Scientist: The target is a bacterial DUF4160 domain-containing protein: MKRTGAFFDHAATRTMPKLSEFYGIQIFIYGREHGIPHFHAKYQGSEIVIAIGTLAVLEGSIAGRAFGLVMEWAALHNAELSAAWAALQSGNVPARIEPLK

The starting binder is a nanobody: QVQLVESGGALVQPGGSLRLSCAASGFTPNTLMARWYRQAPGKEREWVAAILLRSGTTTYEDSVKGRFTISRDDARNTVYLQMNSLKPEDTAVYYCAAMDFELDDDTGGVRVYDHWGQGTQVTVSS

In silico complex, binder last:
Amino acid sequence: MKRTGAFFDHAATRTMPKLSEFYGIQIFIYGREHGIPHFHAKYQGSEIVIAIGTLAVLEGSIAGRAFGLVMEWAALHNAELSAAWAALQSGNVPARIEPLK
Amino acid sequence: QVQLVESGGALVQPGGSLRLSCAASGFTPNTLMARWYRQAPGKEREWVAAILLRSGTTTYEDSVKGRFTISRDDARNTVYLQMNSLKPEDTAVYYCAAMDFELDDDTGGVRVYDHWGQGTQVTVSS
């Protein structure tokens, strides 16, 4: 009966490990996402997508103070973000990253 | 708005050193970071280094770690790239960029702007 491709592949939903959380900001990296390495930050219902390495804003927006905190955190932990991206692309569980203090 | 002028590009021998400067007309409180990029002939522009202007926190592309240092002089509104142990692969036009943002009253979020300098040529040849 269930011959839709989506049903048999439905478990292919994106994994969303949370890498860190601080000051009401949640940091995620999503499995099965393609393109340049990036992470997501969520704050009070808003979301921003930021490139790992360059810290360029790829998509979205969050409140200005949260944005500044995310950028400080991401600069400090850029190597760990790169490692987390690589782990997810290899099907592994990425390490949690220390929150911004 | 921030205006950026790079200088210091030159022809240098492998193993040599060079310091690039990026003079800004004035960083604002909404200028979060300065970055260096480079573009070699026939290649896409690539990121090299970044510095957060408030904290001084730095990050580097892997191939330049330990050889390049980004820094700033707040009194002169200038960002530097000290390049040591230069290799022919470092040959490129080097660009300074600044990330600025503006609060968006409608969304409560930010609108991000990148400002770019004109570039300065670095050539490393034997």
């Amino acid at each position: 009966m269930k011959r839709t491709g989506a049903f048999f592949d439905h478990a292919a939903t994106r994994t969303m490990p949370k890498l860190s959380e601080f000051y009401g900001i949640q940091i995620f990296i999503y499995g099965r996402e393609h393109g340049i390495p990036h992470f997501h930050a969520k704050y009070q219902g808003s979301e921003i997508v930021i490139a790992i390495g360059t810290l360029a804003v790829l998509e979205g927006s969050i409140a200005g103070r949260a944005f500044g905190l995310v950028m400080e955190w991401a600069a400090l932990h850029n190597a760990e973000l790169s490692a987390a991206w690589a782990a997810l692309q290899s099907g592994n569980v990425p390490a949690r990253i220390e929150p911004l203090k | 708005q921030v205006q950026l002028v790079e200088s210091g590009g030159a022809l240098v021998q492998p193993g040599g050193s060079l310091r690039l400067s990026c003079a800004a007309s004035g960083f604002t409180p909404n200028t979060l970071m300065a970055r260096w990029y480079r573009q070699a002939p026939g290649k896409e522009r690539e990121w090299v280094a970044a510095i957060l202007l408030r904290s001084g926190t730095t990050t580097y592309e892997d191939s330049v770690k330990g050889r390049f240092t980004i820094s700033r002089d707040d009194a002169r509104n200038t960002v530097y790239l000290q390049m040591n142990s230069l290799k022919p692969e470092d040959t490129a036009v080097y660009y300074c960029a600044a990330m600025d943002f503006e609060l968006d009253d409608d969304t409560g979020g930010v609108r991000v702007y990148d400002h770019w300098g004109q570039g300065t040529q670095v050539t490393v040849s034997s």

Where do they meet?

Colleague: With each chain numbered sequentially, not by an antibody scheme, the target offers a helical face including F67, M71, E72 and A75, beside loop stretches G53 to V57 and S61 to A63. All three binder CDRs and framework W47 touch this site. Every structure and outcome here comes from computation rather than measurement.

Scientist: Call the best design so far the template. What does F to N at binder position 101 do to it?

Colleague: That substitution is expected to reduce affinity. In CDR3, F101 rests against target F67, a ring pairing that small, polar asparagine probably cannot replace. The candidate has no reliable modelled placement.

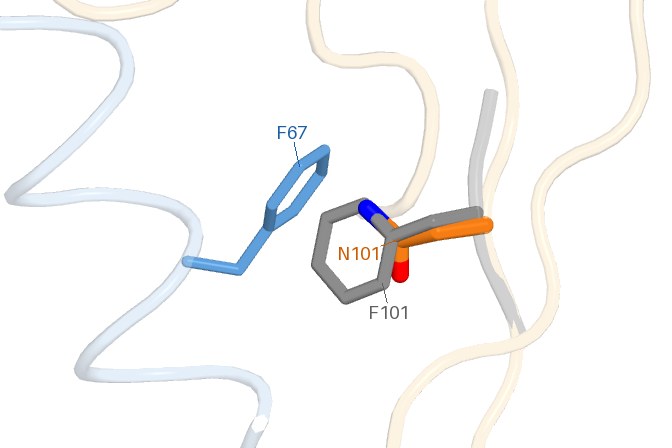
F to N at 101 near target F67, with the old side chain gray, the new one orange and the target blue. These views use one predicted model apiece and draw its polar contacts as dashes; some don't hold up in repeat predictions, and the text doesn't count them.

Scientist: And L to H at position 52?

Colleague: Affinity is expected to fall. This CDR2 leucine lies against target E72 and A75. Histidine's contacts are uncertain, but its rigid, polar ring may suit that helical surface less well.

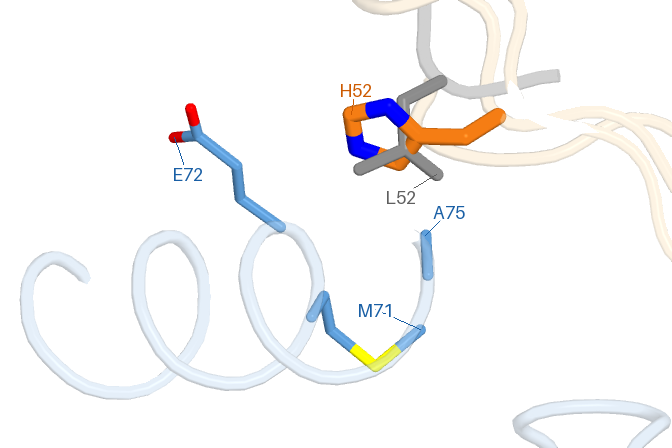
L to H at 52, with target M71, E72 and A75.

Scientist: What about F to D at position 101?

Colleague: It is expected to reduce affinity. No dependable arrangement emerges, though aspartate, like asparagine, presumably lacks the nonpolar surface to cover target F67.

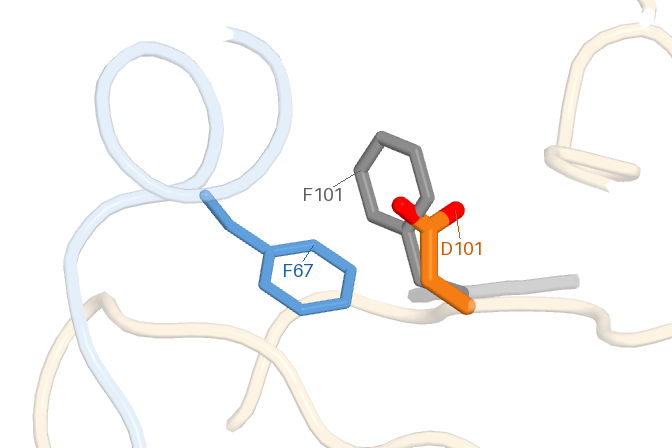
F to D at 101, beside target F67.

Scientist: L to K at position 52?

Colleague: A large reduction in affinity is expected. Lysine might seem a natural partner for target E72, but no trustworthy structure supports a salt bridge. Leucine's nonpolar contact may matter more than charge pairing.

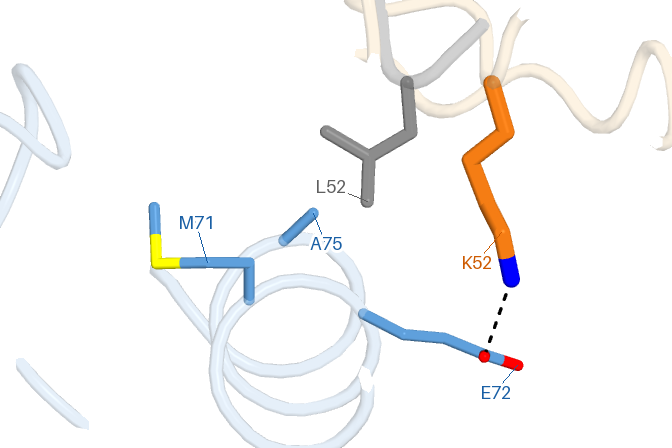
L to K at 52, with target M71, E72 and A75.

Scientist: How does L to Y at position 52 fare?

Colleague: It is expected to reduce affinity sharply. The binding geometry is unresolved, but tyrosine may be too bulky where leucine meets target E72 and A75. The starting design remains the template.

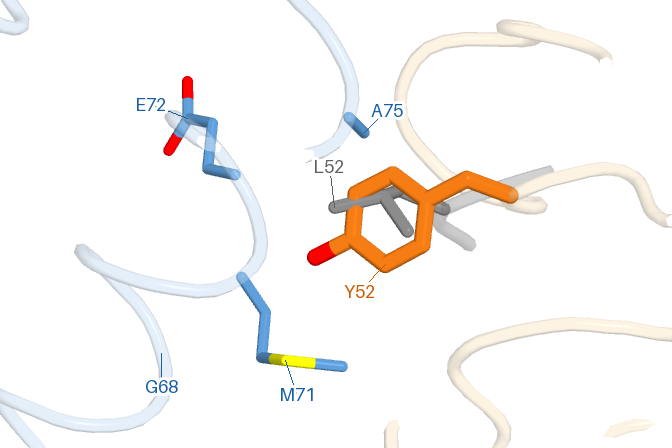
L to Y at 52, with target G68, M71, E72 and A75.

Scientist: What about G to H at position 109?

Colleague: This is expected to enhance affinity greatly, and the candidate becomes the template. The CDR3 glycine only grazes target S61, I62 and A63, whereas histidine lies against all three and hydrogen-bonds to S61. Binder G108 also gains a backbone hydrogen bond with target G64. These gains apparently outweigh losing binder F101's contact with target F67 and binder V110's backbone bond to target S61.

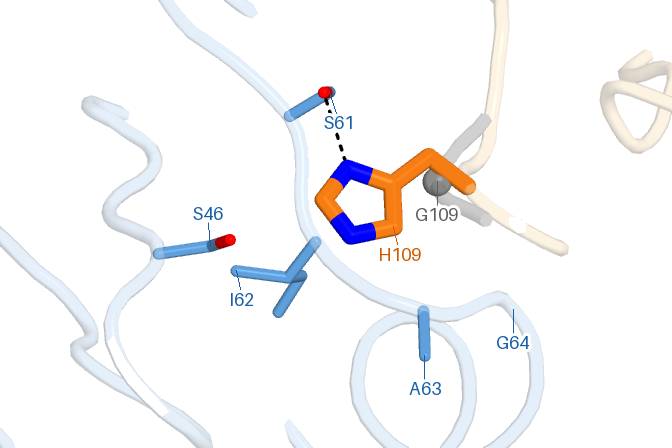
G to H at 109, with target S46 and S61 to G64.

Scientist: Suppose we combine L to R at position 52, S to T at position 55 and M to G at position 99?

Colleague: Together they are expected to reduce affinity greatly. In the template, L52 meets the target helix, S55 hydrogen-bonds to target E72, and M99 covers target M71. Arginine adds charge, threonine adds a branch and glycine removes a side chain. Any could be responsible, and the new contacts are uncertain.

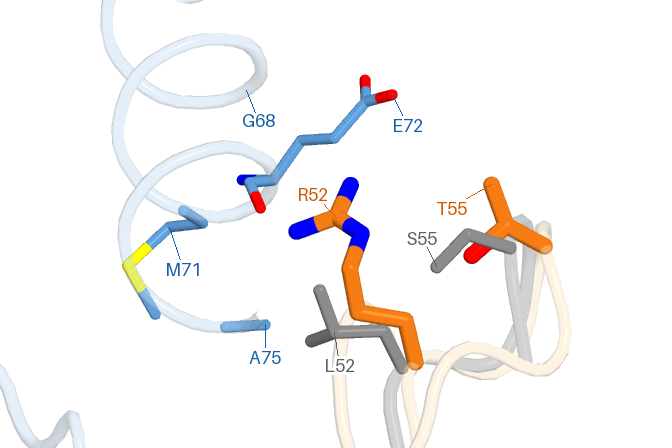
L to R at 52 and S to T at 55, with target G68, M71, E72 and A75.

Scientist: And S to R at position 55, T to G at position 57 and H to Y at position 109?

Colleague: Expected affinity drops steeply, with no convincing placement. The bonds to target E72 and S61 are at risk, as is binder T57's contact with target A75 and L76, but the effects cannot be separated.

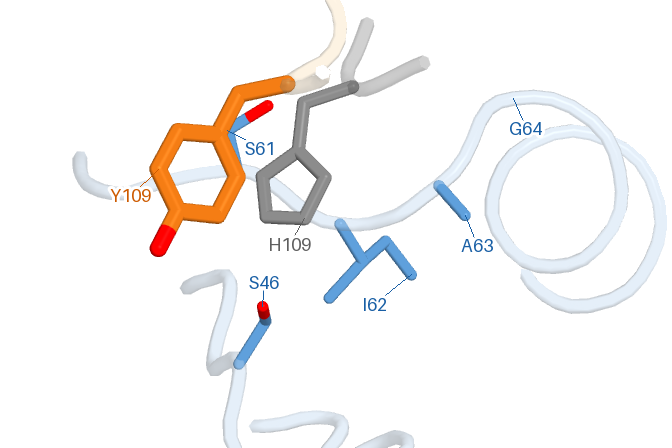
H to Y at 109, with target S46 and S61 to G64.

Scientist: H to I at position 109, alone?

Colleague: That is expected to reduce affinity greatly. Its contacts cannot be assigned, but isoleucine's side chain cannot reproduce histidine's hydrogen bond to target S61, and its branching may fit the loop poorly.

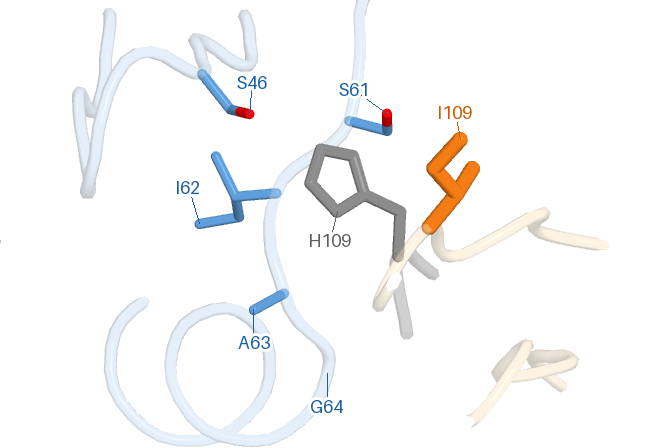
H to I at 109, with target S46 and S61 to G64.

Scientist: What does R to F at position 35 do?

Colleague: A large loss of affinity is expected. This CDR1 arginine donates a hydrogen bond to the backbone of target T54. Phenylalanine's ring has no donor, a plausible cause, although the candidate's structure is uncertain.

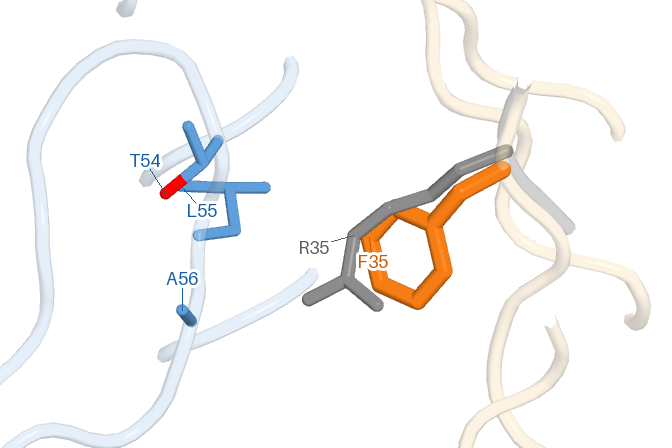
R to F at 35, with target T54, L55 and A56.

Scientist: S to N at position 55?

Colleague: It is expected to reduce affinity sharply. Serine hydrogen-bonds to target E72, while the longer asparagine only brushes it. Binder R54 gains a salt bridge with that glutamate, yet this apparently cannot replace a well-placed hydroxyl.

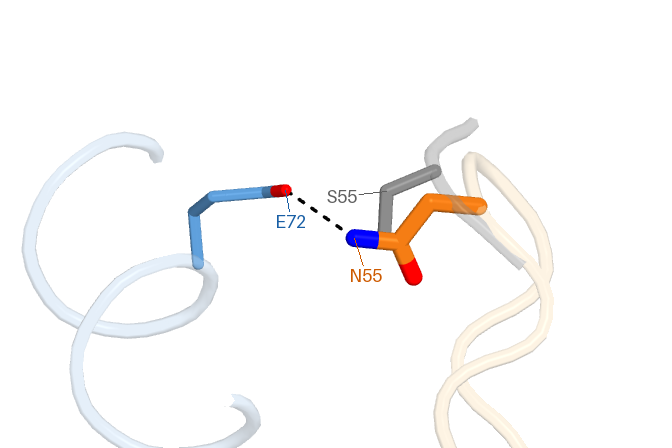
S to N at 55, beside target E72.

Scientist: How about L to D at position 103?

Colleague: Lower affinity is expected. Either residue scarcely reaches target G64, but contacts shift elsewhere. Binder H109 switches its hydrogen bond from target S61 to S46 and leaves target A63. That may cost more than is recovered as binder F101 and V110 regain their starting contacts.

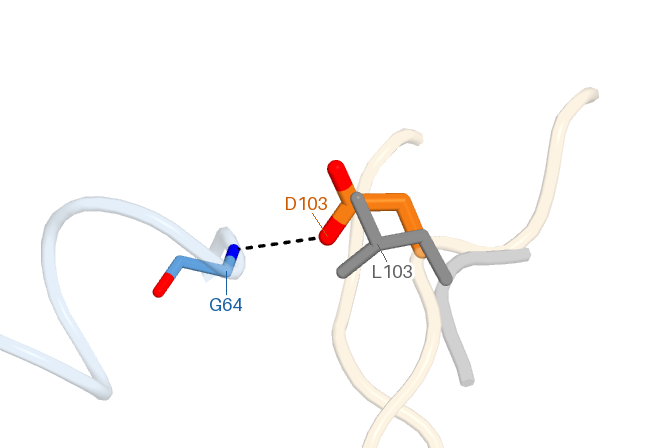
L to D at 103, beside target G64.

Scientist: What of L to I at position 32, T to V at position 57 and F to Y at position 101 together?

Colleague: The combination is expected to enhance affinity, and all three join H109 in the template. Binder I32 keeps leucine's contacts with target F67 and M71. Binder V57 stays against target A75 and L76, trading a hydroxyl for a methyl that may suit those nonpolar neighbours. Binder Y101 restores ring contact with target F67, and binder L52 now reaches target M71. No substitution can be credited alone.

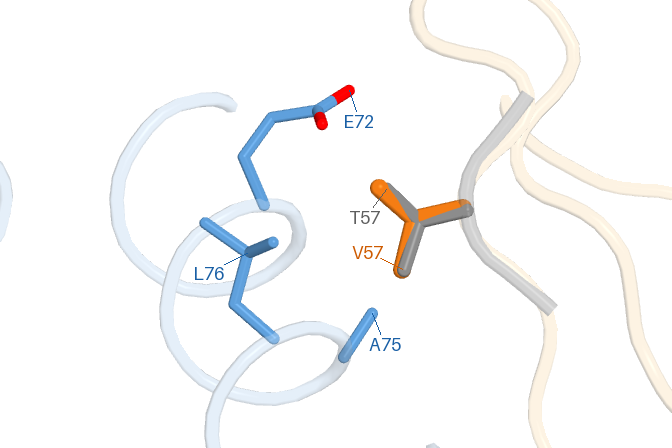
T to V at 57, with target E72, A75 and L76.

Scientist: L to I at position 103?

Colleague: This candidate is expected to have reduced affinity. Contact with target G64 stays marginal, but binder H109 loses target A63, as it does with aspartate here. Leucine may help indirectly by shaping CDR3.

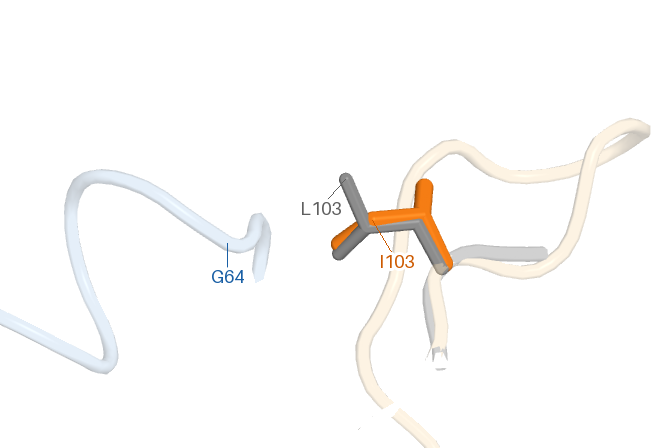
L to I at 103, beside target G64.

Scientist: And T to A at position 58?

Colleague: Enhanced affinity is expected, so A58 enters the template. Neither residue at this CDR2 position touches the target consistently, and the contacts do not explain the gain.

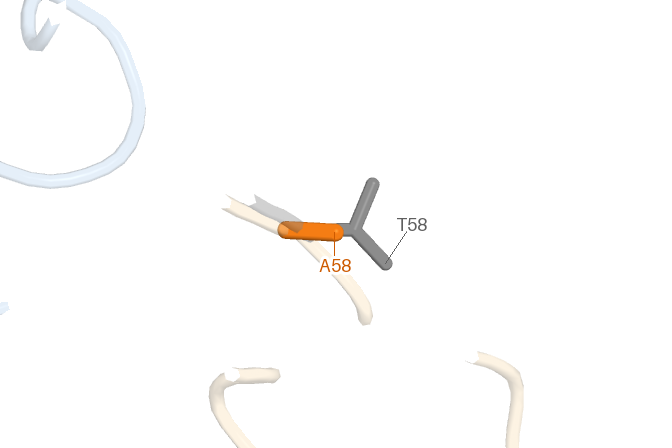
T to A at 58, with no target residue close enough to draw.

Scientist: What about H to W at position 109?

Colleague: It is expected to reduce affinity greatly. Tryptophan still covers target S61, I62 and A63 and adds S46, while binder V110 regains its backbone bond to target S61. However, histidine's own hydrogen bond to that serine disappears, suggesting that polar fit matters more here than extra surface.

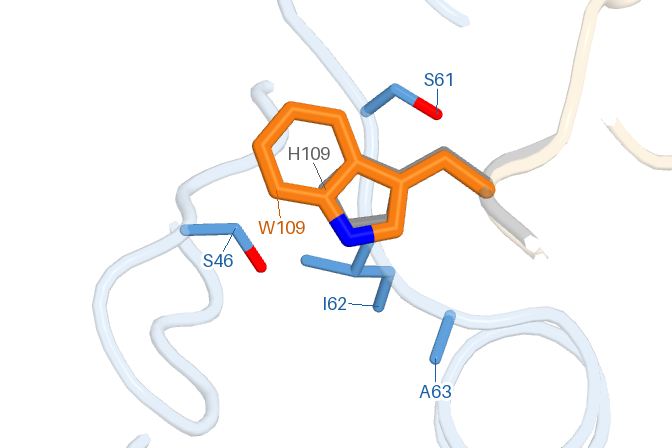
H to W at 109, with target S46, S61, I62 and A63.

Scientist: Which design comes out best overall?

Colleague: The template carrying I32, V57, A58, Y101 and H109. Its interface is confidently modelled, and its expected affinity is far above that of the start.

Its sequence is: QVQLVESGGALVQPGGSLRLSCAASGFTPNTIMARWYRQAPGKEREWVAAILLRSGVATYEDSVKGRFTISRDDARNTVYLQMNSLKPEDTAVYYCAAMDYELDDDTGHVRVYDHWGQGTQVTVSS

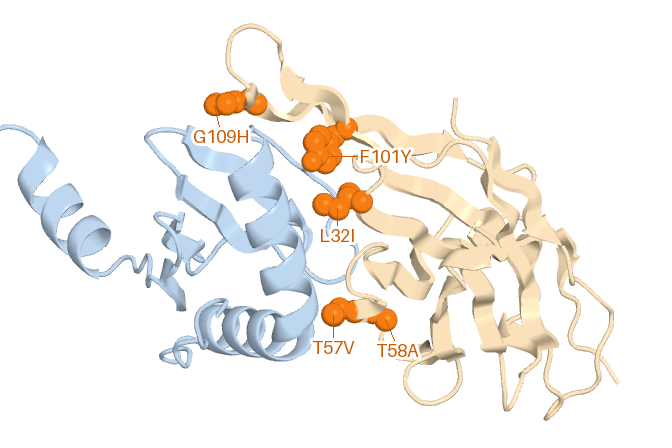
The final complex, with the target pale blue, the binder pale orange and side chains that differ from the start as orange spheres.

Scientist: So what does this target want from a binder?

Colleague: The predictions favor nonpolar cover for its helix: binder I32, M33, M99, Y101, V110 and V112 around target F67 and M71, and binder L52 and V57 near target A75. Binder W47 covers target G53 and T54.

They also favor precise hydrogen bonds: binder R35 to the target T54 backbone, small S55 to target E72, and H109 to target S61, flanked by backbone bonds from binder G108 and V110 to target G64 and I62. Alanine at binder 58 and leucine at 103 are preferred despite little direct contact.

On the binder, they argue against small polar residues at 101, lysine or rings at 52, phenylalanine at 35, asparagine at 55, and trading histidine at 109 for hydrophobic bulk.